User: A phenylalanine sits among aliphatic side chains on a helix of the flagellar secretion chaperone FliS from Mesoaciditogaceae, with charged residues nearby. What are the structures and outcomes for this minibinder based on?

Target sequence: MDQYIESSILTASPEKLVEMLYDKALELVKIAISNIDDNVKSNSALLRAEDIILYLNAILDIEKGGNIAKTLRELYDFVYRQLVAGNVSKDVKKLEVARDIIQEMLNTWKDAEKKAAKKPQQNKINFGVSV

Starting binder: MSDEEKLALKLINIARKEKDDDDDDDIEEVIEDLKEFEDYVKNNKILYRLFKIIVKIAESGDVKLAISVFKDIYEEIKQ

Structure prediction before any mutation:
Amino acid sequence: MDQYIESSILTASPEKLVEMLYDKALELVKIAISNIDDNVKSNSALLRAEDIILYLNAILDIEKGGNIAKTLRELYDFVYRQLVAGNVSKDVKKLEVARDIIQEMLNTWKDAEKKAAKKPQQNKINFGVSV
Amino acid sequence: MSDEEKLALKLINIARKEKDDDDDDDIEEVIEDLKEFEDYVKNNKILYRLFKIIVKIAESGDVKLAISVFKDIYEEIKQ
């Protein structure tokens, strides 16, 4: 499994990579919520989701992304803090906040990809991603 | 009431609850900007989704961050 996921990531465009990371983080948070009473399963899922959020934050290019990248950094930091605090206290409300925000970021990203596809002569949407 | 107006009202009500010993002029300026922001989001689905995120942050209790993120987005639009 991990081998196939790694290969898909290595061949994906930067925009598709971000979409795949949002999808995976969202899945992991949903698993954690559904299994909140299973400490091992919820902690494992949340640590992986947290790592994805940290990676998304780390690949931001603030110089190229300007205010959008600054905003994304603030959003990723907030989501990360909700996941950590929600995991420590097993607070489903904090995890649901993180889930809802990740869902909206995914939807926003998909909509932005759709607009870029309609106008291919425009540059790729620069959210400050450097891969 | 439109979905955009409902979101703005939510954030306005939350911001007014935080309005205690802080500078009231800053909060009223945010409220004025929020009313104008409604017009920008009517035809922009991406801005509407970002506004939903801002409201979710405020509802979680981090009103200062919600206002900060709103101001950053609003300043970007005004350019």

Advisor: Both are inferred by computation, and neither is observed experimentally. That residue is the target's Phe78. The binder faces it and the surrounding surface with helices 3 and 4.

User: If we make K45Y/S60M/L65Y in the binder, do we lose affinity?

Advisor: No, predicted affinity is about the same. Tyr45 trades a salt bridge with target Asp111 for packing on Lys115, Met60 leaves target Val97, and Tyr65 keeps target Phe78. The pose shifts, and new packing elsewhere may offset the losses. The start remains the running best.

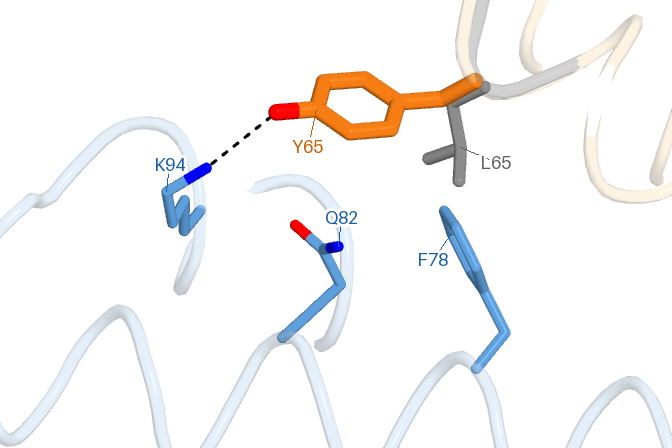
L65Y near target Phe78, Gln82 and Lys94, with the old binder overlaid on the new pose (old side chain gray, new orange, target blue). The close-ups each come from a single predicted structure, whose polar contacts are dashed; the text counts only contacts that most of the models share.

User: How does R49Y/K56Y/E76Q look for binding?

Advisor: Poor; predicted binding deteriorates, and the mutant has no reliable pose. The tyrosines remove helix 3 charges that pair with target Asp100, Glu104 and Asp111, which may contribute.

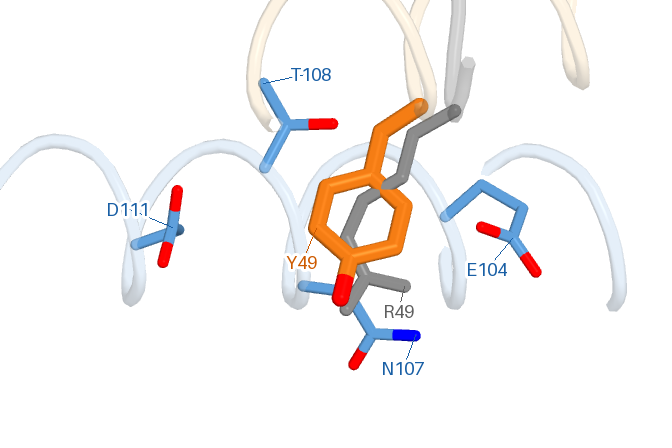
R49Y beside target Glu104, Asn107, Thr108 and Asp111.

User: Would I57T/D72E be a gain or a loss?

Advisor: A predicted loss, with the binder's placement uncertain. Threonine offers target Phe78 less hydrophobic surface than Ile57 does, and Glu72 retains a negative charge at a position near target Glu74.

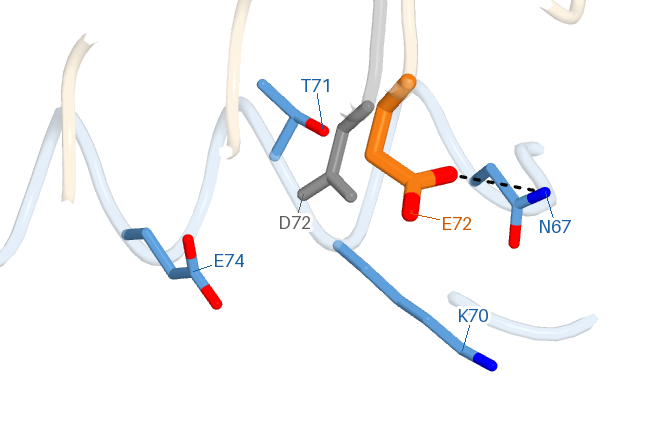
D72E near target Lys70, Thr71 and Glu74.

User: Does I57W/S60Y compromise binding relative to the running best?

Advisor: Yes, in the prediction, which settles on no clear pose. Binder Ile57 and Ser60 rest against target Phe78 and Val97, where two large rings may not fit.

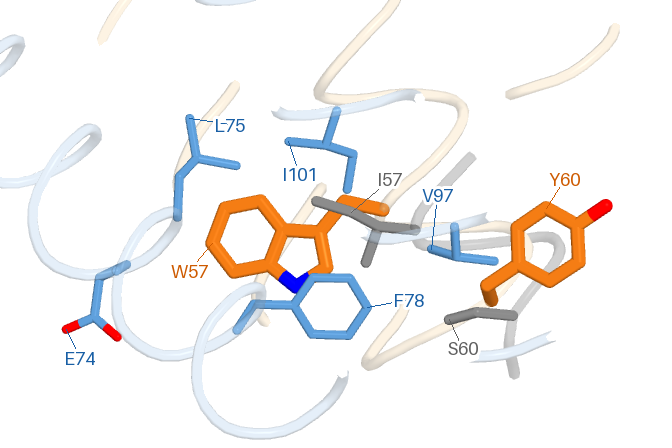
I57W/S60Y among target Leu75, Phe78, Val97 and Ile101.

User: If we make R49F/K56V, do we lose affinity?

Advisor: Yes, computed affinity falls, and no dependable complex emerges. Neither hydrophobic replacement can form the original salt bridges with the target's acidic residues.

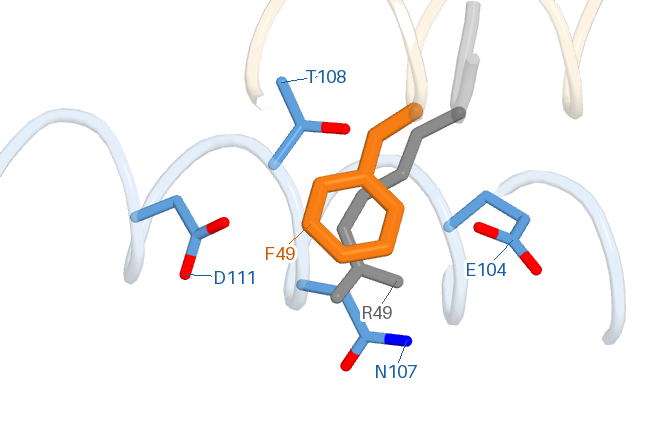
R49F beside target Glu104, Thr108 and Asp111.

User: How does K56P/V69I look?

Advisor: Poor; modelled binding weakens and the pose is unresolved. Proline may disrupt helix 3, while Ile69 adds bulk where valine already meets target Leu75.

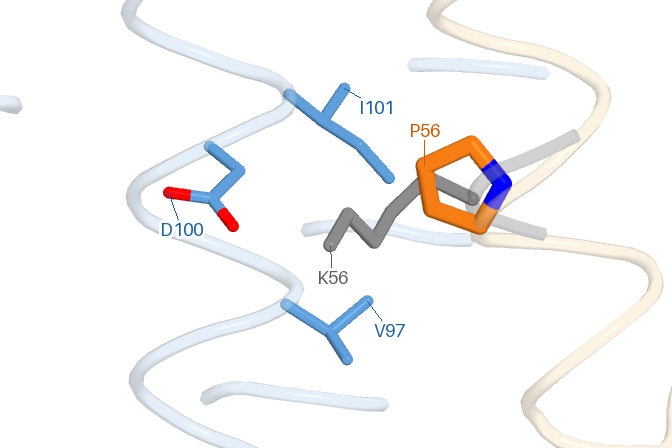
K56P near target Val97, Asp100 and Ile101.

User: Would K56E/D62N be a gain or a loss?

Advisor: A predicted loss, without a trustworthy pose. Glu56 could repel target Asp100, and Asn62, in the binder's loop, lacks the charge that pairs with target Arg81.

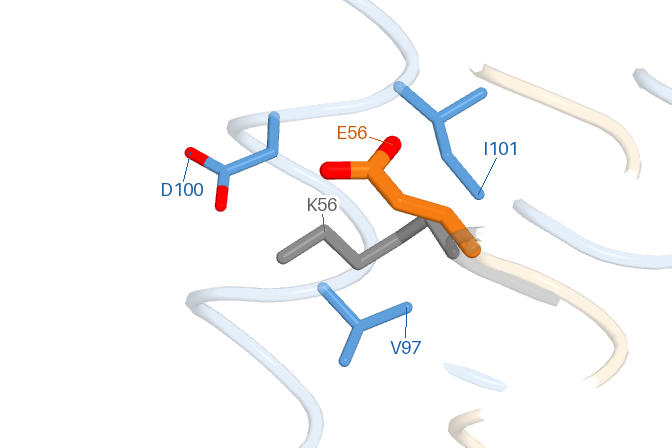
K56E near target Val97, Asp100 and Ile101.

User: Does K56W/S60L compromise binding?

Advisor: Yes, it is expected to, and the docking is uncertain. Both original residues touch target Val97, so enlarging them together may crowd that spot.

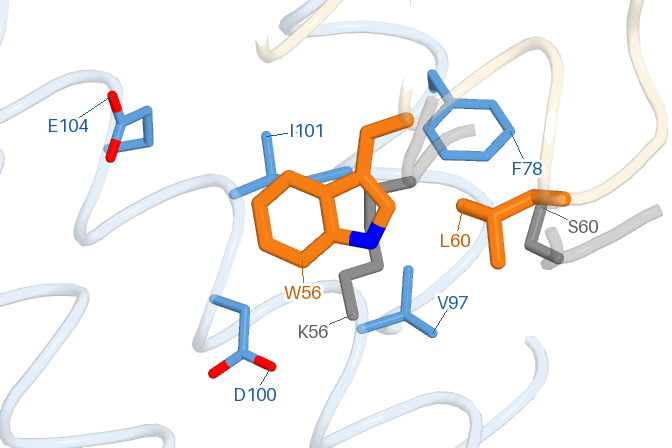
K56W/S60L facing target Val97, Asp100 and Ile101.

User: If we make L9E/R49N, do we lose affinity?

Advisor: No, predicted affinity is roughly kept. Binder position 9 lies outside the interface. Asn49 gives up arginine's salt bridges but still packs on target Thr108 and hydrogen-bonds to Asp111, so a charge here seems dispensable. The start is still the running best.

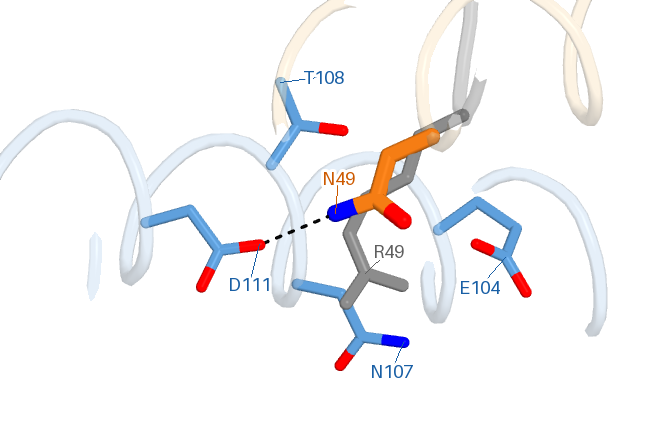
R49N beside target Glu104, Thr108 and Asp111.

User: How does S60A/V69A look?

Advisor: Very promising: predicted binding improves greatly. Ala60 keeps the contact with target Val97. Ala69 gives up valine's packing on target Leu75, and a backbone hydrogen bond with target Glu74 appears. Small, helix-friendly side chains may let the binder seat more closely. This becomes the running best.

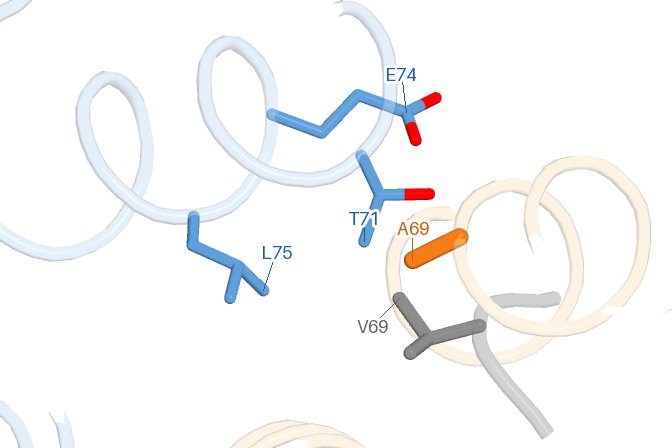
V69A facing target Thr71, Glu74 and Leu75.

User: Would K45P/I46D be a gain or a loss?

Advisor: A large predicted loss. Pro45 drops the salt bridge with target Asp111. Asp46 pairs with target Lys115, but replaces hydrophobic packing on Ala112 and brings a like charge close to Asp111.

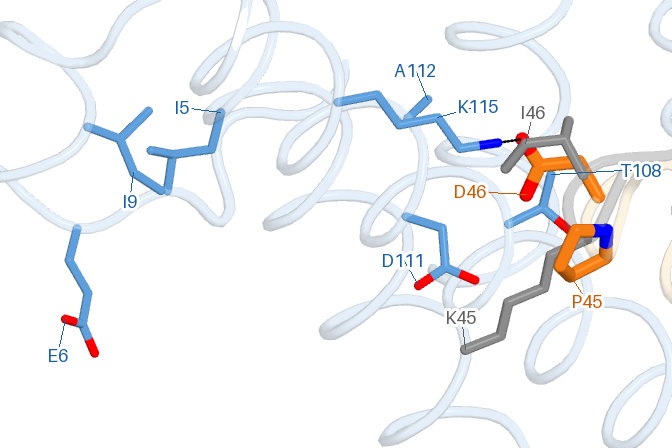
K45P/I46D near target Asp111, Ala112 and Lys115.

User: Does Y40P/K45H/A69I compromise binding?

Advisor: Yes, severely in the model, which cannot place the binder reliably. Pro40 may distort helix 2, His45 is a poorer partner than lysine for target Asp111, and Ile69 restores bulk beside target Glu74.

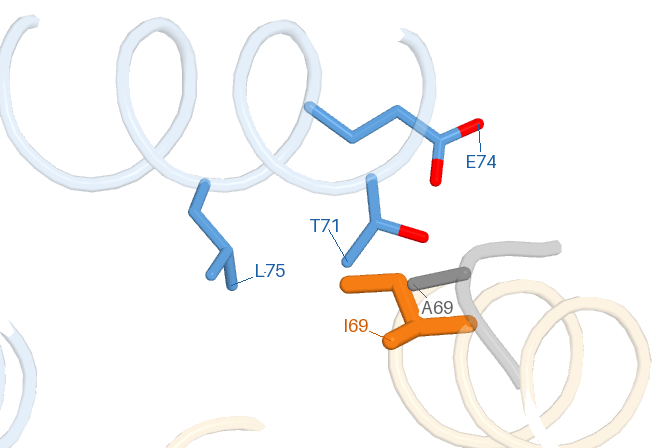
A69I facing target Thr71, Glu74 and Leu75.

User: If we make E5I/E75K/E76K, do we lose affinity?

Advisor: Yes, predicted affinity falls sharply. Binder positions 5 and 75 have little or no target contact. Lys76 still meets target Ile68 but loses glutamate's hydrogen bond to the Asn67 backbone. The binder's Lys45 and Ser68 also lose polar contacts, so the damage may be partly indirect.

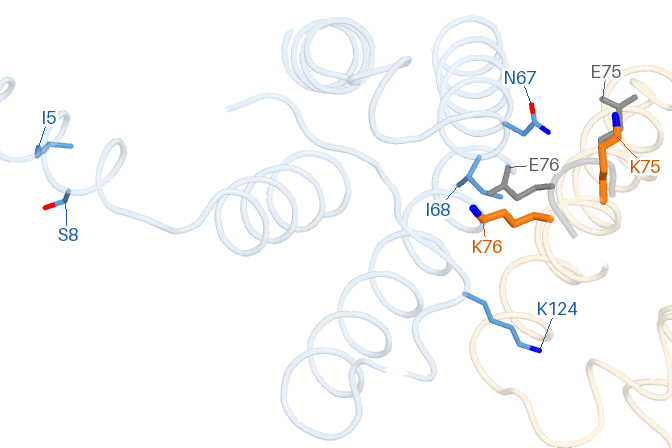
E75K/E76K near target Asn67, Ile68 and Lys124.

User: How does L50F/S68K/I73N look?

Advisor: Very poor; computed binding deteriorates markedly. Phe50 moves from target Thr108 to Thr71, Lys68 turns a hydrogen bond with target Glu74 into a salt bridge, and Asn73 hydrogen-bonds to target Thr71. These plausible contacts don't explain the drop.

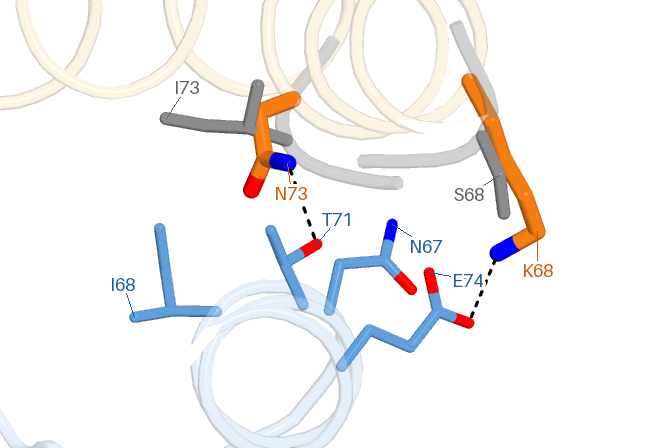
S68K/I73N near target Ile68, Thr71 and Glu74.

User: Would E5V/A69V be a gain or a loss?

Advisor: A large predicted loss, leaving no convincing pose. Binder position 5 makes no steady target contact, so the restored Val69 is the likelier cause. That suggests alanine matters here, though the mutation isn't isolated.

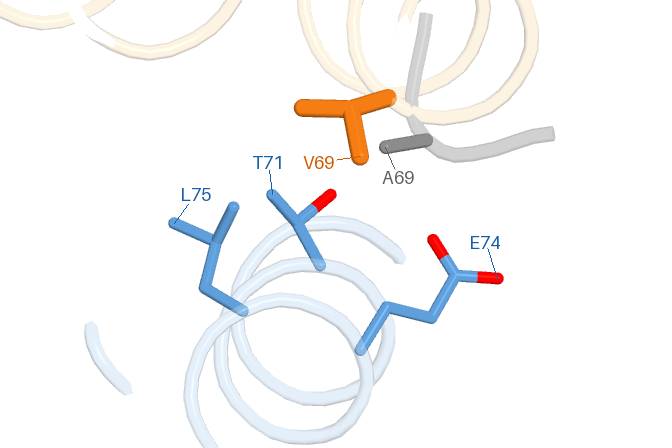
A69V facing target Thr71, Glu74 and Leu75.

User: Does R49N/D72L/I73L compromise binding?

Advisor: No, it's a predicted improvement. Asn49 again meets target Thr108 and Asp111, and Leu73, like isoleucine, only grazes the target. Leu72 removes a negative charge near target Glu74 and packs on Lys70. That relief is a plausible cause, but all three mutations go forward together as the running best.

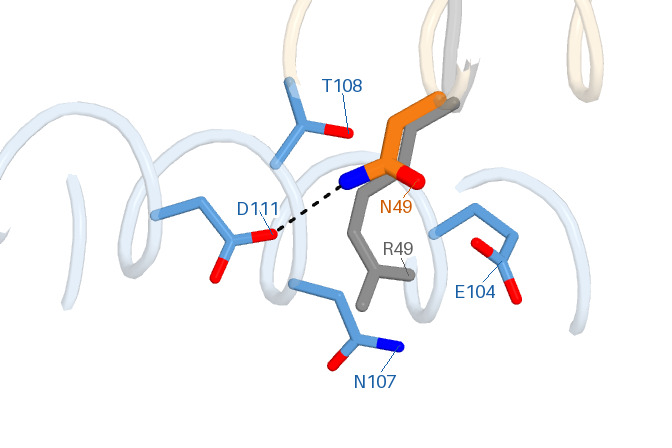
R49N beside target Glu104, Thr108 and Asp111.

User: If we make N44Q/K52A, do we lose affinity?

Advisor: Yes, modelled affinity falls steeply. Gln44, in a binder loop, loses only glancing contacts. Ala52 loses both packing and a salt bridge with target Glu104, perhaps costly now that Arg49 is gone.

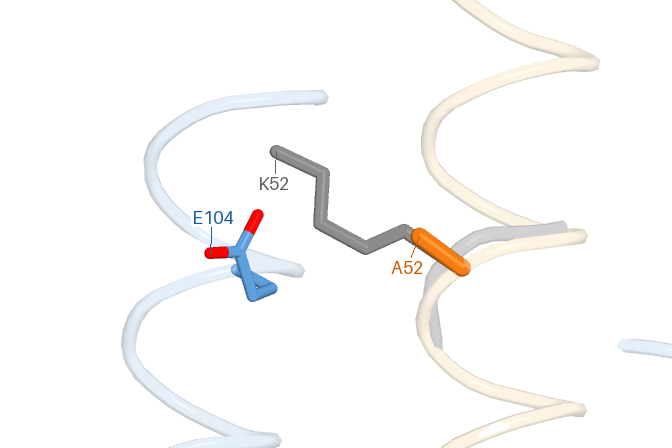
K52A opposite target Glu104.

User: How does N44D/K56H look?

Advisor: Very poor; predicted binding is much weaker. Asp44 only brushes target Lys115. His56 keeps target Ile101 but no longer reaches Asp100, and binder Ile53 loses Ile101. Lysine's length and flexibility may suit this border between hydrophobic and acidic surface.

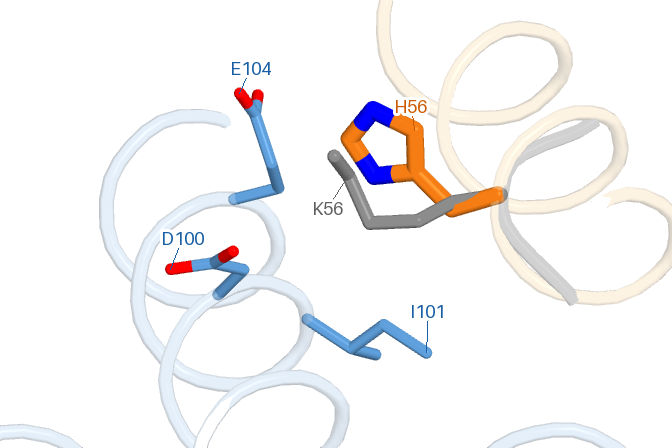
K56H near target Asp100, Ile101 and Glu104.

User: Would I46L/L65T be a gain or a loss?

Advisor: A predicted gain. Leu46 keeps only Phe127 of isoleucine's target contacts, while Thr65 trades packing on target Glu74 and Phe78 for a hydrogen bond to Arg81. Binder Leu50 shifts from target Thr108 to Ile68, and Asn49 loses its hydrogen bond. Either mutation could be responsible, and both are kept.

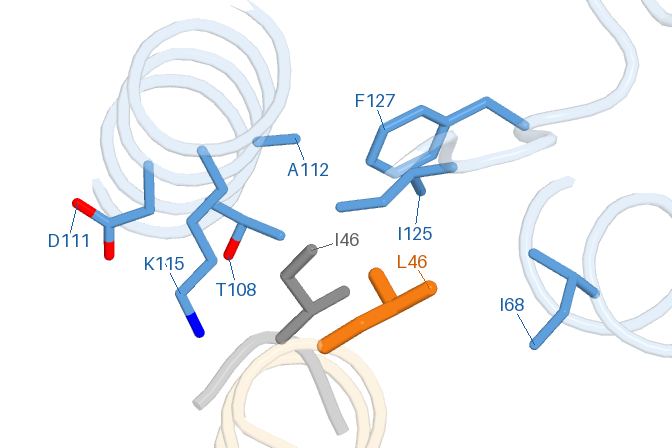
I46L near target Ala112, Ile125 and Phe127.

User: Which design is best overall, and what does this target want?

Advisor: The best carries I46L/R49N/S60A/L65T/V69A/D72L/I73L. It has a confidently modelled interface and is predicted to bind far better than the start.

Final binder: MSDEEKLALKLINIARKEKDDDDDDDIEEVIEDLKEFEDYVKNNKLLYNLFKIIVKIAEAGDVKTAISAFKLLYEEIKQ

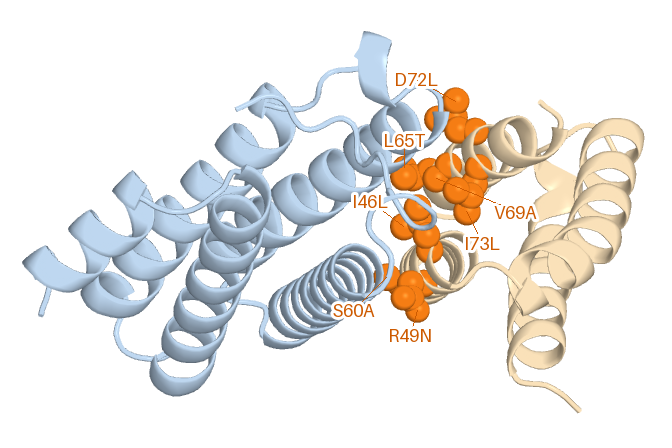
The final complex, with the target pale blue, the binder pale orange and mutated side chains as orange spheres.

The predictions favor an aliphatic center, with binder Ile53 and Ile57 covering target Leu75, Phe78, Ile101 and Met105. Binder Leu46, Leu50 and Leu72 extend the packing to target Phe127, Ile68 and Lys70, and alanine suits binder positions 60 and 69.

Around that center they favor matched polar partners: binder Lys45 with target Asp111, Lys52 and Lys56 by target Glu104, Asp62 and Thr65 with target Arg81, and Ser68 with target Glu74. A neutral asparagine suffices at binder position 49.

They disfavor mutants with helix prolines, acids facing the target's acids, added bulk at binder position 69, or a replacement for Lys56, although each of these changes comes bundled with others.